Tuning an antibody against a Morella rubra protein

The target is the Bet v I/Major latex protein domain-containing protein of Morella rubra: MAQLGKLQLKVAIKSPADKFFGFFKNNMTRFVQIFPEYFKSVEILGGGVEIEEGSVVSSRSTPMTAKAKFGDVDSESRSMTFTVIDGDILKLYKTFKANLQVTGSGYANWVIEYEKVNDSAPDPEIYKDMSAKVSKGVDAYLTGA

The starting antibody Fv, with heavy (HC) and light (LC) chains each numbered sequentially: VH: QVQLQESGAELVRPGASVKLSCKASGYTSTDDNANWVKQRPGQGLEWIGNIFTYDDDTNYNQKFKDKATLTVDKSSNTAYIQLSSPTSEDSAVYYCTRFNDGESYWGQGTTLTVSA VL: DIQLTQSPALMSASPGEKVTMTCSASSSLFFLYWYQQKPRSSPKPWIYLTSNLASGVPARFSGSGSGTSYSLTISSMEAEDAATYYCQQLSDSPLTFGGGTKLELK

Here is the predicted structure of the unmutated complex.
């Protein structure tokens, strides 16, 4: 019975690693411009433009809304973790969190960890696919290639 | 106030290799994507290829891979395109463009004329 | 290769008319860029990220679209808007341009 699960993907990027990570840290609200089919709104609660330890981001996306709290934000290792704390996504998953780590060798590494509310909830492959598309789209935005 | 200054117009004989340049100024960073675009008289725009200035990774449109060689001098922030064995079909305006953080910048273009 | 098809290839409009031109992609894009080119001039960035006006572009211009279907609109034609407009995709290599829409003043 696989209610606990983990998805991983590794996405090659052409952007410099610090610049790619910096986009997620400093410019996540631009997702609505880059991915209008996915994101209808992205808002950092409490204001500001930069993701810091403890930042909470509210998003309206297809297929589900989410509010995520950011932790382990580390510019040196180019890593951040976001844990879903509210939203429609929690109707399917008791826990849902993702880690992004951007390597100096030119990869965006995503790890998604989740616990399903029950066996009828799907594996979150749609969110793995979304992470891949987001990574490619951010890379295109930053480099035009 | 990013500015791209391309080299001057060139008139060459068929087969005489030619190298065009594009110097960027007004950047706070030299890490960008330098592209070259060809436009023949009265025609549309064709992407030739690009080179990333931070690691020299180079990508070519298949049509131009045996015609063009892209290089960059990071110390002078100058991108180059070398055209091998030019023919009259290579007569065109060549634009350099730079792309950084969603912004596209264009040079004034260099006219290349390959004489008959 | 992602092919961009611009329609119409040629159009004309009188001052004050609404102008709409389209750019269709053979595969879904993240976003689309538009350029304006006048004779003997380089292309100028006009609309970036599908709908954002480049610096100095008059507010009568707008861009829209998603997926494979995009458009550029001029709410009220002015003489200075006569030019050729190109769309460009940056989602996949090789980067490609549309064939252009030439807009003439009637």
């Amino acid at each position: 019975m696989a209610q606990l699960g983990k998805l991983q993907l590794k996405v090659a990027i052409k952007s410099p690693a610090d610049k790619f990570f910096g986009f997620f840290k400093n410019n996540m609200t631009r997702f609505v411009q880059i991915f209008p089919e996915y994101f209808k709104s992205v808002e950092i609660l409490g204001g500001g433009v930069e993701i810091e330890e403890g930042s909470v981001v509210s998003s309206r996306s297809t297929p589900m809304t989410a509010k995520a709290k950011f932790g382990d934000v580390d510019s040196e290792s180019r890593s951040m973790t976001f844990t879903v704390i509210d939203g429609d996504i929690l109707k399917l998953y008791k826990t849902f969190k993702a880690n992004l780590q951007v390597t100096g060798s030119g990869y965006a590494n995503w790890v998604i960890e989740y616990e399903k509310v029950n066996d009828s909830a799907p594996d979150p492959e749609i969110y793995k696919d979304m992470s891949a598309k987001v990574s490619k789209g951010v890379d295109a935005y930053l480099t035009g290639a | 106030q990013v500015q791209l200054q391309e080299s001057g117009a060139e008139l060459v004989r068929p087969g005489a290799s030619v190298k065009l340049s594009c110097k960027a100024s007004g950047y706070t960073s030299t890490d960008d994507n330098a592209n070259w675009v060809k436009q023949r008289p009265g025609q549309g725009l064709e992407w030739i290829g690009n080179i990333f200035t931070y690691d020299d990774d180079t990508n070519y449109n298949q049509k131009f891979k045996d015609k063009a060689t892209l290089t960059v001098d990071k110390s002078s922030n100058t991108a180059y395109i070398q055209l091998s064995s030019p023919t009259s079909e290579d007569s065109a305006v060549y634009y350099c463009t730079r792309f950084n953080d969603g912004e596209s910048y264009w040079g004034q273009g260099t006219t290349l004329t390959v004489s008959a | 290769d992602i092919q961009l098809t611009q329609s119409p290839a040629l159009m004309s409009a009188s001052p004050g008319e609404k102008v709409t031109m389209t750019c269709s992609a053979s595969s879904s894009l993240f976003f689309l860029y538009w350029y304006q080119q006048k004779p003997r001039s380089s292309p100028k960035p006009w609309i970036y990220l599908t709908s954002n006006l480049a610096s100095g572009v008059p507010a009568r211009f707008s861009g829209s679209g998603s997926g494979t279907s995009y458009s550029l609109t001029i709410s009220s034609m002015e003489a200075e808007d006569a030019a050729t407009y190109y769309c460009q995709q940056l989602s996949d290599s090789p980067l490609t341009f549309g064939g252009g829409t030439k807009l003439e003043l009637k």

All structures here are modelled, so every binding effect is a prediction, not a measurement.

Would you expect HC N33D, HC D101W and LC F31G to help this binder engage the target?

Result: No, they should greatly hinder predicted engagement. Originally, HC N33 hydrogen-bonds to the backbone of target T143, the HC D101 backbone bonds to target Y141, and LC F31 rests against target I34, A140 and Y141. The variant cannot be placed reliably, but losing a ring from that hydrophobic patch is a plausible cost. The start remains the working design.

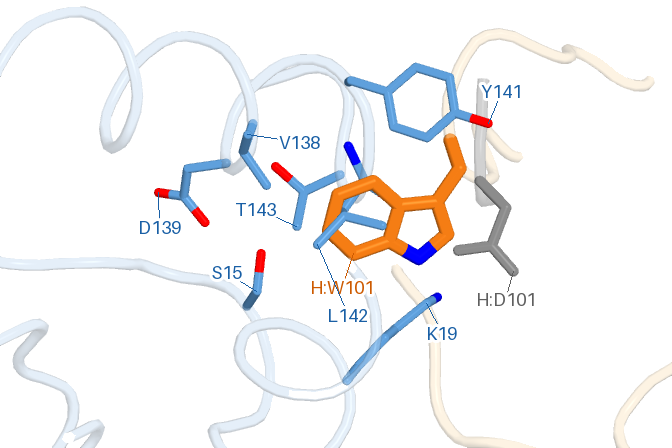
HC D101W is overlaid on the earlier pose, with the old side chain gray, the new one orange and target residues, including K19 and Y141, blue. These views use one predicted model apiece and draw its polar contacts as dashes; the text follows the consensus of the predictions, so the two can differ.

If HC D57E and LC L49R were made, would binding suffer?

Result: Yes, predicted binding would suffer badly. HC D57 has no lasting target contact, whereas LC L49 in CDR-L2 leans on target Y141. The new pose is uncertain, but suspicion falls on putting a charge at a hydrophobic contact.

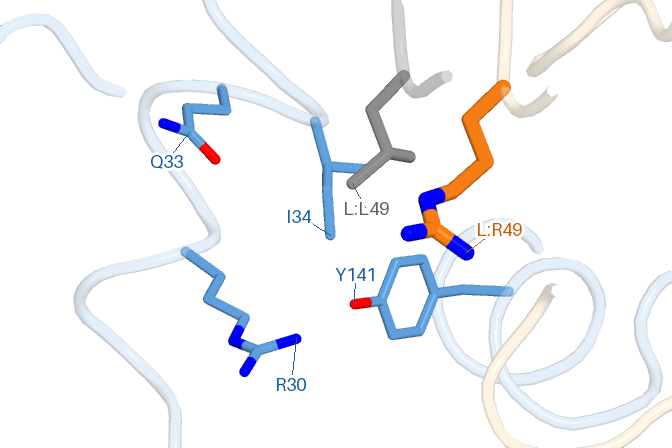
LC L49R is shown with target R30, Q33, I34 and Y141.

How would you characterise the effect of HC D101N and HC G102L on binding?

Result: Unfavourable, with a steep predicted loss. These CDR-H3 residues start beside target Y141, which HC D101 bonds through its backbone and HC G102 grazes. No dependable pose emerges, though leucine may crowd a loop that needs glycine's flexibility.

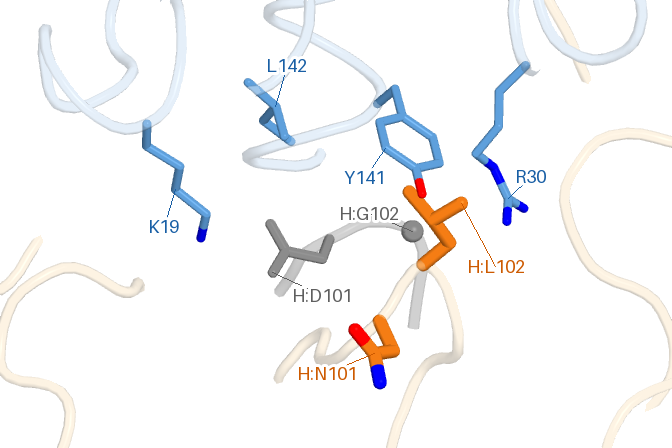
HC D101N and G102L are overlaid on the earlier pose near target K19, Y141 and L142.

Does binding rise after HC N50E, LC F30Q and LC Y48N?

Result: No, it is predicted to fall sharply. LC F30 in CDR-L1 lies against target F35, K136 and G137, while HC N50 only brushes target A145 and framework LC Y48 skims target R30. Polar glutamine may replace the ring poorly, although the new contacts are unresolved.

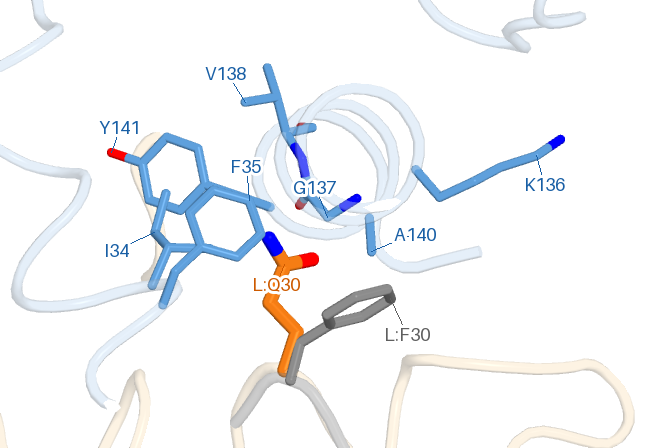
LC F30Q is overlaid on the earlier pose near target F35, K136 and G137.

LC F31K, LC L49Y and LC L95S: keep or toss?

Result: Toss; computed binding worsens greatly. LC F31 and L49 both meet target Y141, and LC L95 sits against target G144 and A145. The variant has no trustworthy pose, but making these hydrophobic positions more polar could undo their packing.

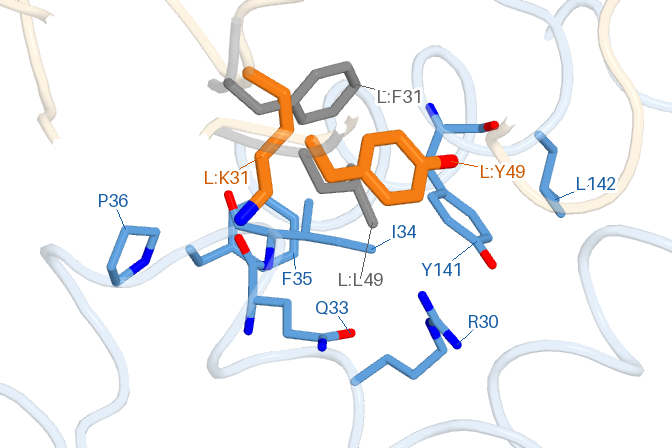
LC F31K and L49Y are overlaid on the earlier pose near target I34 and Y141.

Would you expect LC S28D and LC L90G to help engagement?

Result: No, modelled engagement is much poorer. LC S28 has no regular partner, while LC L90 in CDR-L3 touches target G144. Glycine may leave a gap or loosen the loop, though the pose is too uncertain to tell.

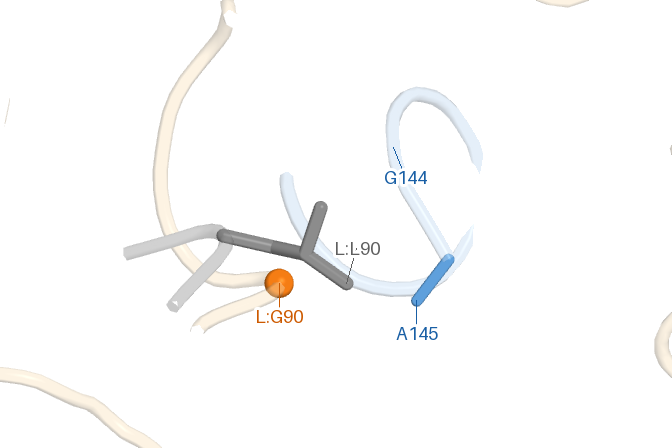
LC L90G is shown with target G144 and A145.

If HC N59S, LC F31M and LC L49A were made, would binding suffer?

Result: Yes, it is predicted to suffer severely. HC N59 only grazes target K14, so the likelier cost lies around target Y141, where LC F31 loses its ring and LC L49 most of its side chain. No reliable pose is available to check this.

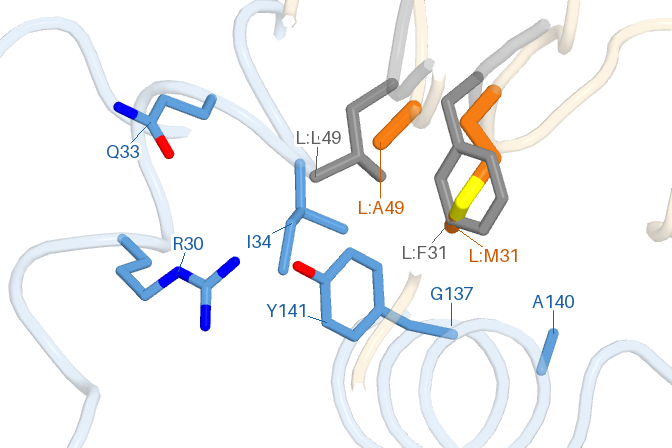
LC F31M and L49A are shown with target I34, A140 and Y141.

How would you characterise the effect of HC F52Y, HC F99H and LC D92F?

Result: Favourable, as predicted binding improves. In CDR-H2, HC Y52 stays against target K14 and trades packing with T143 for a hydrogen bond to the A145 backbone. In CDR-H3, HC H99 retains target G144, adds T143 and bonds to the Y141 backbone. LC F92 brushes target A145, where aspartate had no stable contact. Polar rings plausibly suit this accessible backbone, although no mutation is tested alone. This variant becomes the working design.

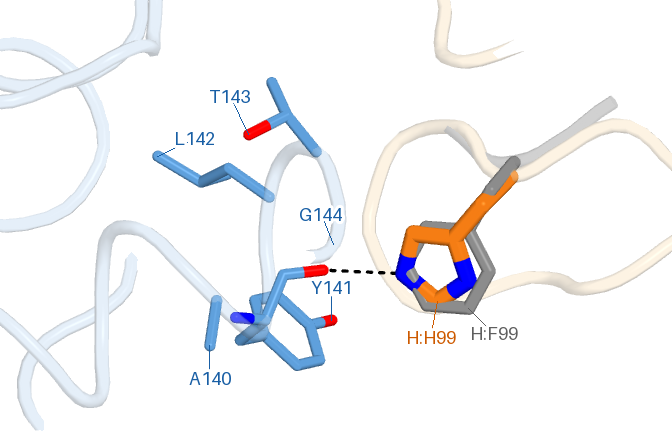
HC F99H is shown with target Y141, T143 and G144.

Does binding rise after HC Y54W, HC D55N and LC L90K?

Result: Yes, predicted binding rises. HC W54 preserves the bond to the target K14 backbone, and its larger ring covers P16 and T143 where tyrosine covered K14 and P16. HC D55N removes a salt bridge to target K14, and LC K90 still touches target G144 but loses a backbone bond with A145. HC N100, D101 and G102 also lose hydrogen bonds. Tryptophan's broad surface may compensate, but the contacts do not fully explain the gain. All three mutations carry forward.

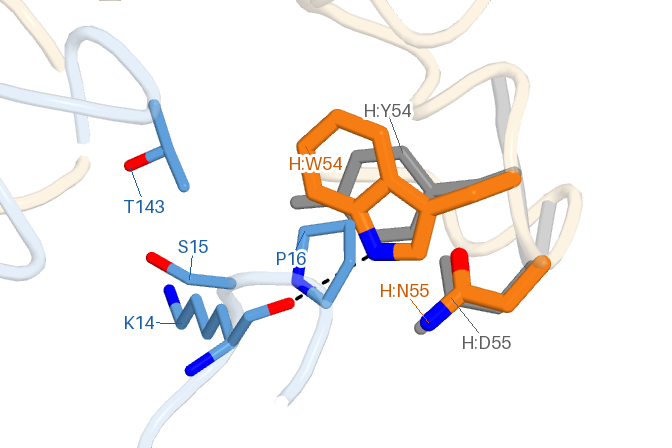
HC Y54W and D55N are shown with target K14, P16 and T143.

HC S29V, LC F31V and LC L49M: keep or toss?

Result: Toss; predicted binding is far weaker. HC V29 lacks the hydroxyl that serine offered and loses the hydrogen bond to target K19. LC V31 seems too short to reach target I34, A140 and Y141. LC M49 keeps target Y141 and exchanges Q33 for I34 and G137, apparently without making up the difference.

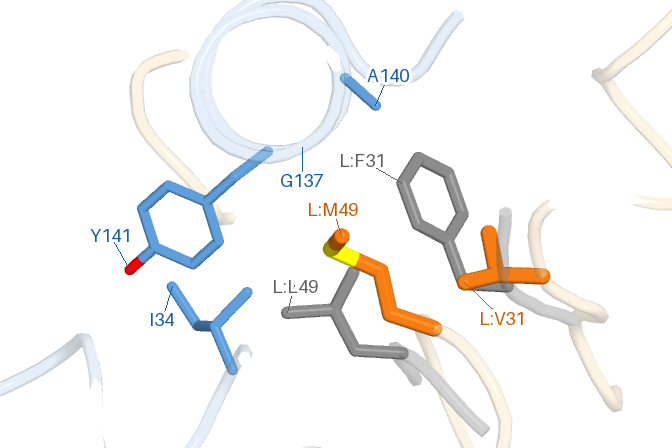
LC F31V and L49M appear near target I34 and Y141, with the old binder overlaid on the new pose.

Would you expect HC S29Q, HC H99Y and LC F30Y to help engagement?

Result: No, they are predicted to hinder it. HC Q29 loses the bond to target K19. HC Y99 retains histidine's contacts and adds packing against target Y141 and L142, while LC Y30 leaves target G137 and bonds through its backbone to K133. The binder shifts, breaking the HC D101 salt bridge to target K19 and the HC Y52 bond to target A145. The larger rings may gain local contacts at the expense of overall fit.

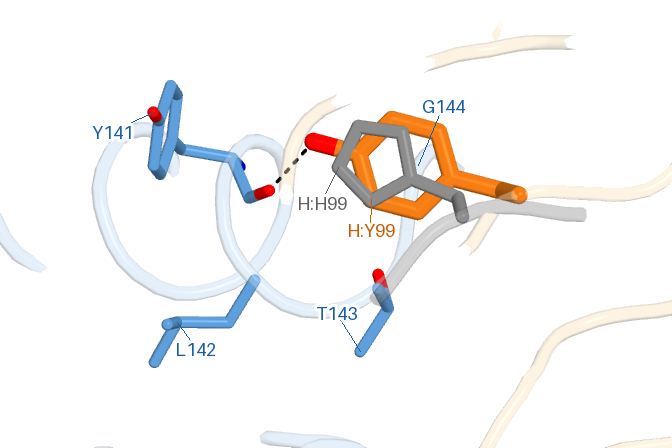
HC H99Y is shown with target Y141, L142, T143 and G144.

If HC D101S, LC L49Y and LC L95V were made, would binding suffer?

Result: Yes, computed binding would drop steeply. Neutral HC S101 cannot keep the salt bridge to target K19. LC Y49 holds target Y141 but loses Q33, and LC V95 gives up a light touch on target G144 and A145. A new salt bridge from HC D57 to target K14 seems insufficient compensation.

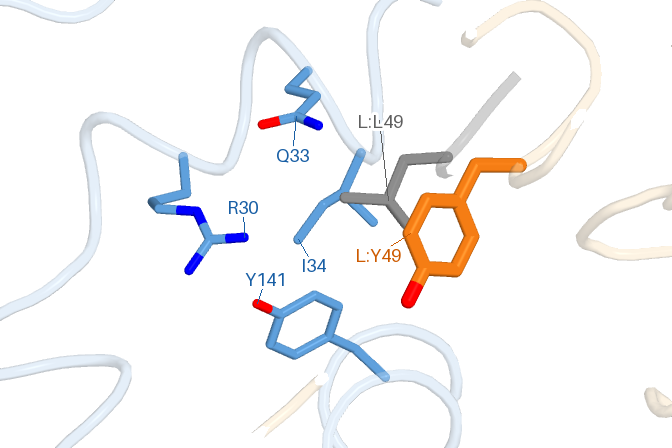
LC L49Y is shown with target R30, Q33, I34 and Y141.

How would you characterise the effect of LC F30W, LC L49S and LC N52L?

Result: Unfavourable, as modelled binding suffers greatly. LC W30 swaps target G137 for A132, small LC S49 loses target Q33 and Y141, and nonpolar LC L52 drops the hydrogen bond to target Q33. The binder also moves, parting HC D101 from target K19 and LC F31 from target I34, which suggests these light-chain positions help seat both chains.

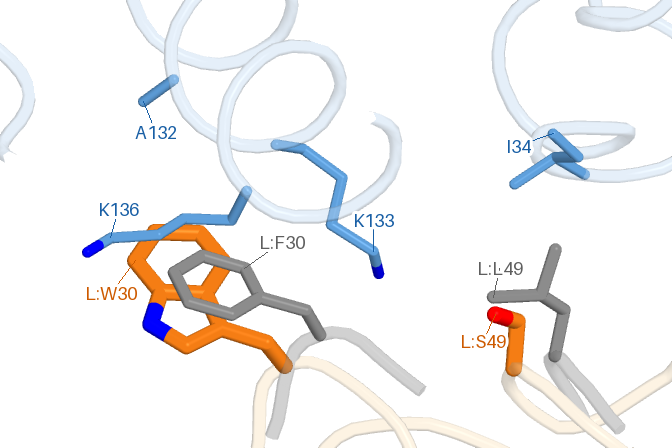
LC F30W and L49S appear near target I34, K133 and K136, with the old binder overlaid on the new pose.

Does binding rise after HC E103L and LC L32I?

Result: Yes, it is predicted to rise. Neither position touches the target consistently, before or after. Nearby, however, HC N100 regains its hydrogen bond to target K19, and the HC D101 backbone bonds to target Y141 and L142. The effect may be indirect, through a better-settled CDR-H3. Both mutations join the working design.

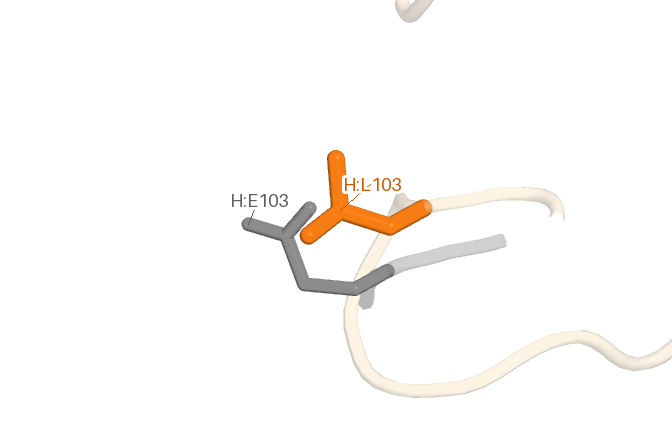
HC E103L is shown with no target residue close enough to draw.

HC G102E and LC K90Y: keep or toss?

Result: Toss; predicted binding is much worse. HC E102 gains a salt bridge to target R30 and still bonds to Y141, while LC Y90 extends from target G144 to A140 and A145. However, glycine's backbone pairing with target Y141 disappears, as do the HC D101 backbone bonds to target Y141 and L142. That close main-chain fit may matter more than the added contacts.

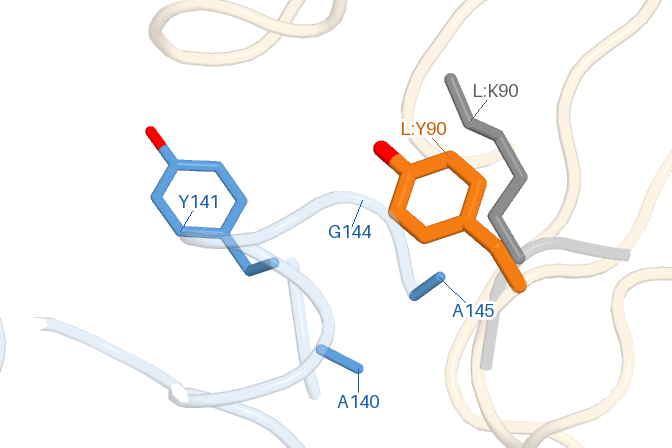
LC K90Y is shown with target A140, Y141, G144 and A145.

Would you expect HC Y52G, HC D101S and LC N52S to help engagement?

Result: No, predicted engagement weakens sharply. HC G52 forfeits the ring's contacts with target K14 and A145. HC S101 keeps the backbone bond to target L142 but loses the K19 salt bridge and the Y141 hydrogen bond. LC S52 gives up only a glancing contact with target Q33, so the heavy-chain losses probably weigh more.

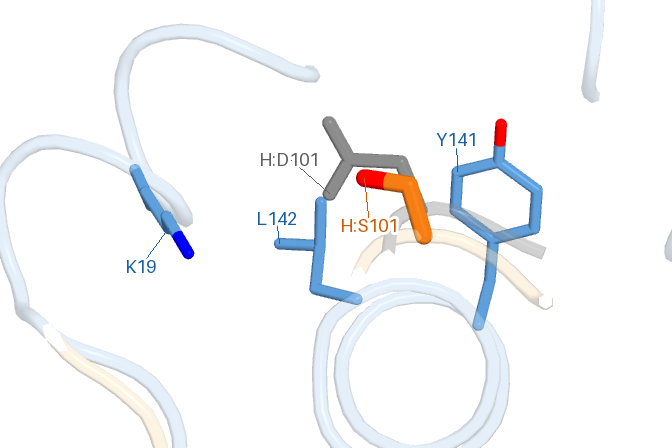
HC D101S is shown with target K19, Y141 and L142.

The best design carries HC F52Y, Y54W, D55N, F99H and E103L with LC L32I, L90K and D92F, and is predicted to bind far better than the start: VH: QVQLQESGAELVRPGASVKLSCKASGYTSTDDNANWVKQRPGQGLEWIGNIYTWNDDTNYNQKFKDKATLTVDKSSNTAYIQLSSPTSEDSAVYYCTRHNDGLSYWGQGTTLTVSA VL: DIQLTQSPALMSASPGEKVTMTCSASSSLFFIYWYQQKPRSSPKPWIYLTSNLASGVPARFSGSGSGTSYSLTISSMEAEDAATYYCQQKSFSPLTFGGGTKLELK

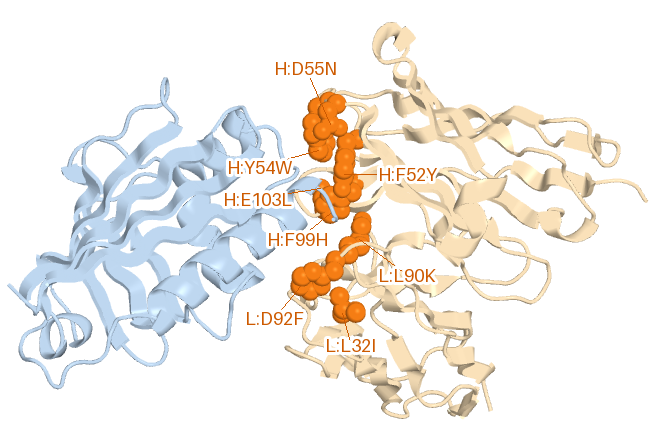
The final complex shows the target in pale blue and the binder in pale orange, with mutated side chains as orange spheres.

Against this target, the predictions favour a binder that hydrogen-bonds to the backbone from Y141 to A145 while covering nearby hydrophobic surface. Polar rings at HC Y52 and H99, the amide of HC N33 and the backbones of HC D101 and G102 supply those bonds. A broad aromatic at HC 54 covers target K14, P16 and T143, while acidic HC D101 and polar HC N100 meet target K19.

On the light chain, the predictions favour phenylalanines at LC 30 and 31 and leucine at LC 49, facing target I34, F35 and the helix from K133 to Y141. Leucine or lysine at LC 90 fits against target G144, and positions just outside the interface are worth exploring.

The predictions disfavour replacing that hydrophobic light-chain trio, removing the acid at HC 101, enlarging HC G102, or adding bulk at the cost of backbone bonds. Because the mutations come in groups, each of these preferences remains an inference.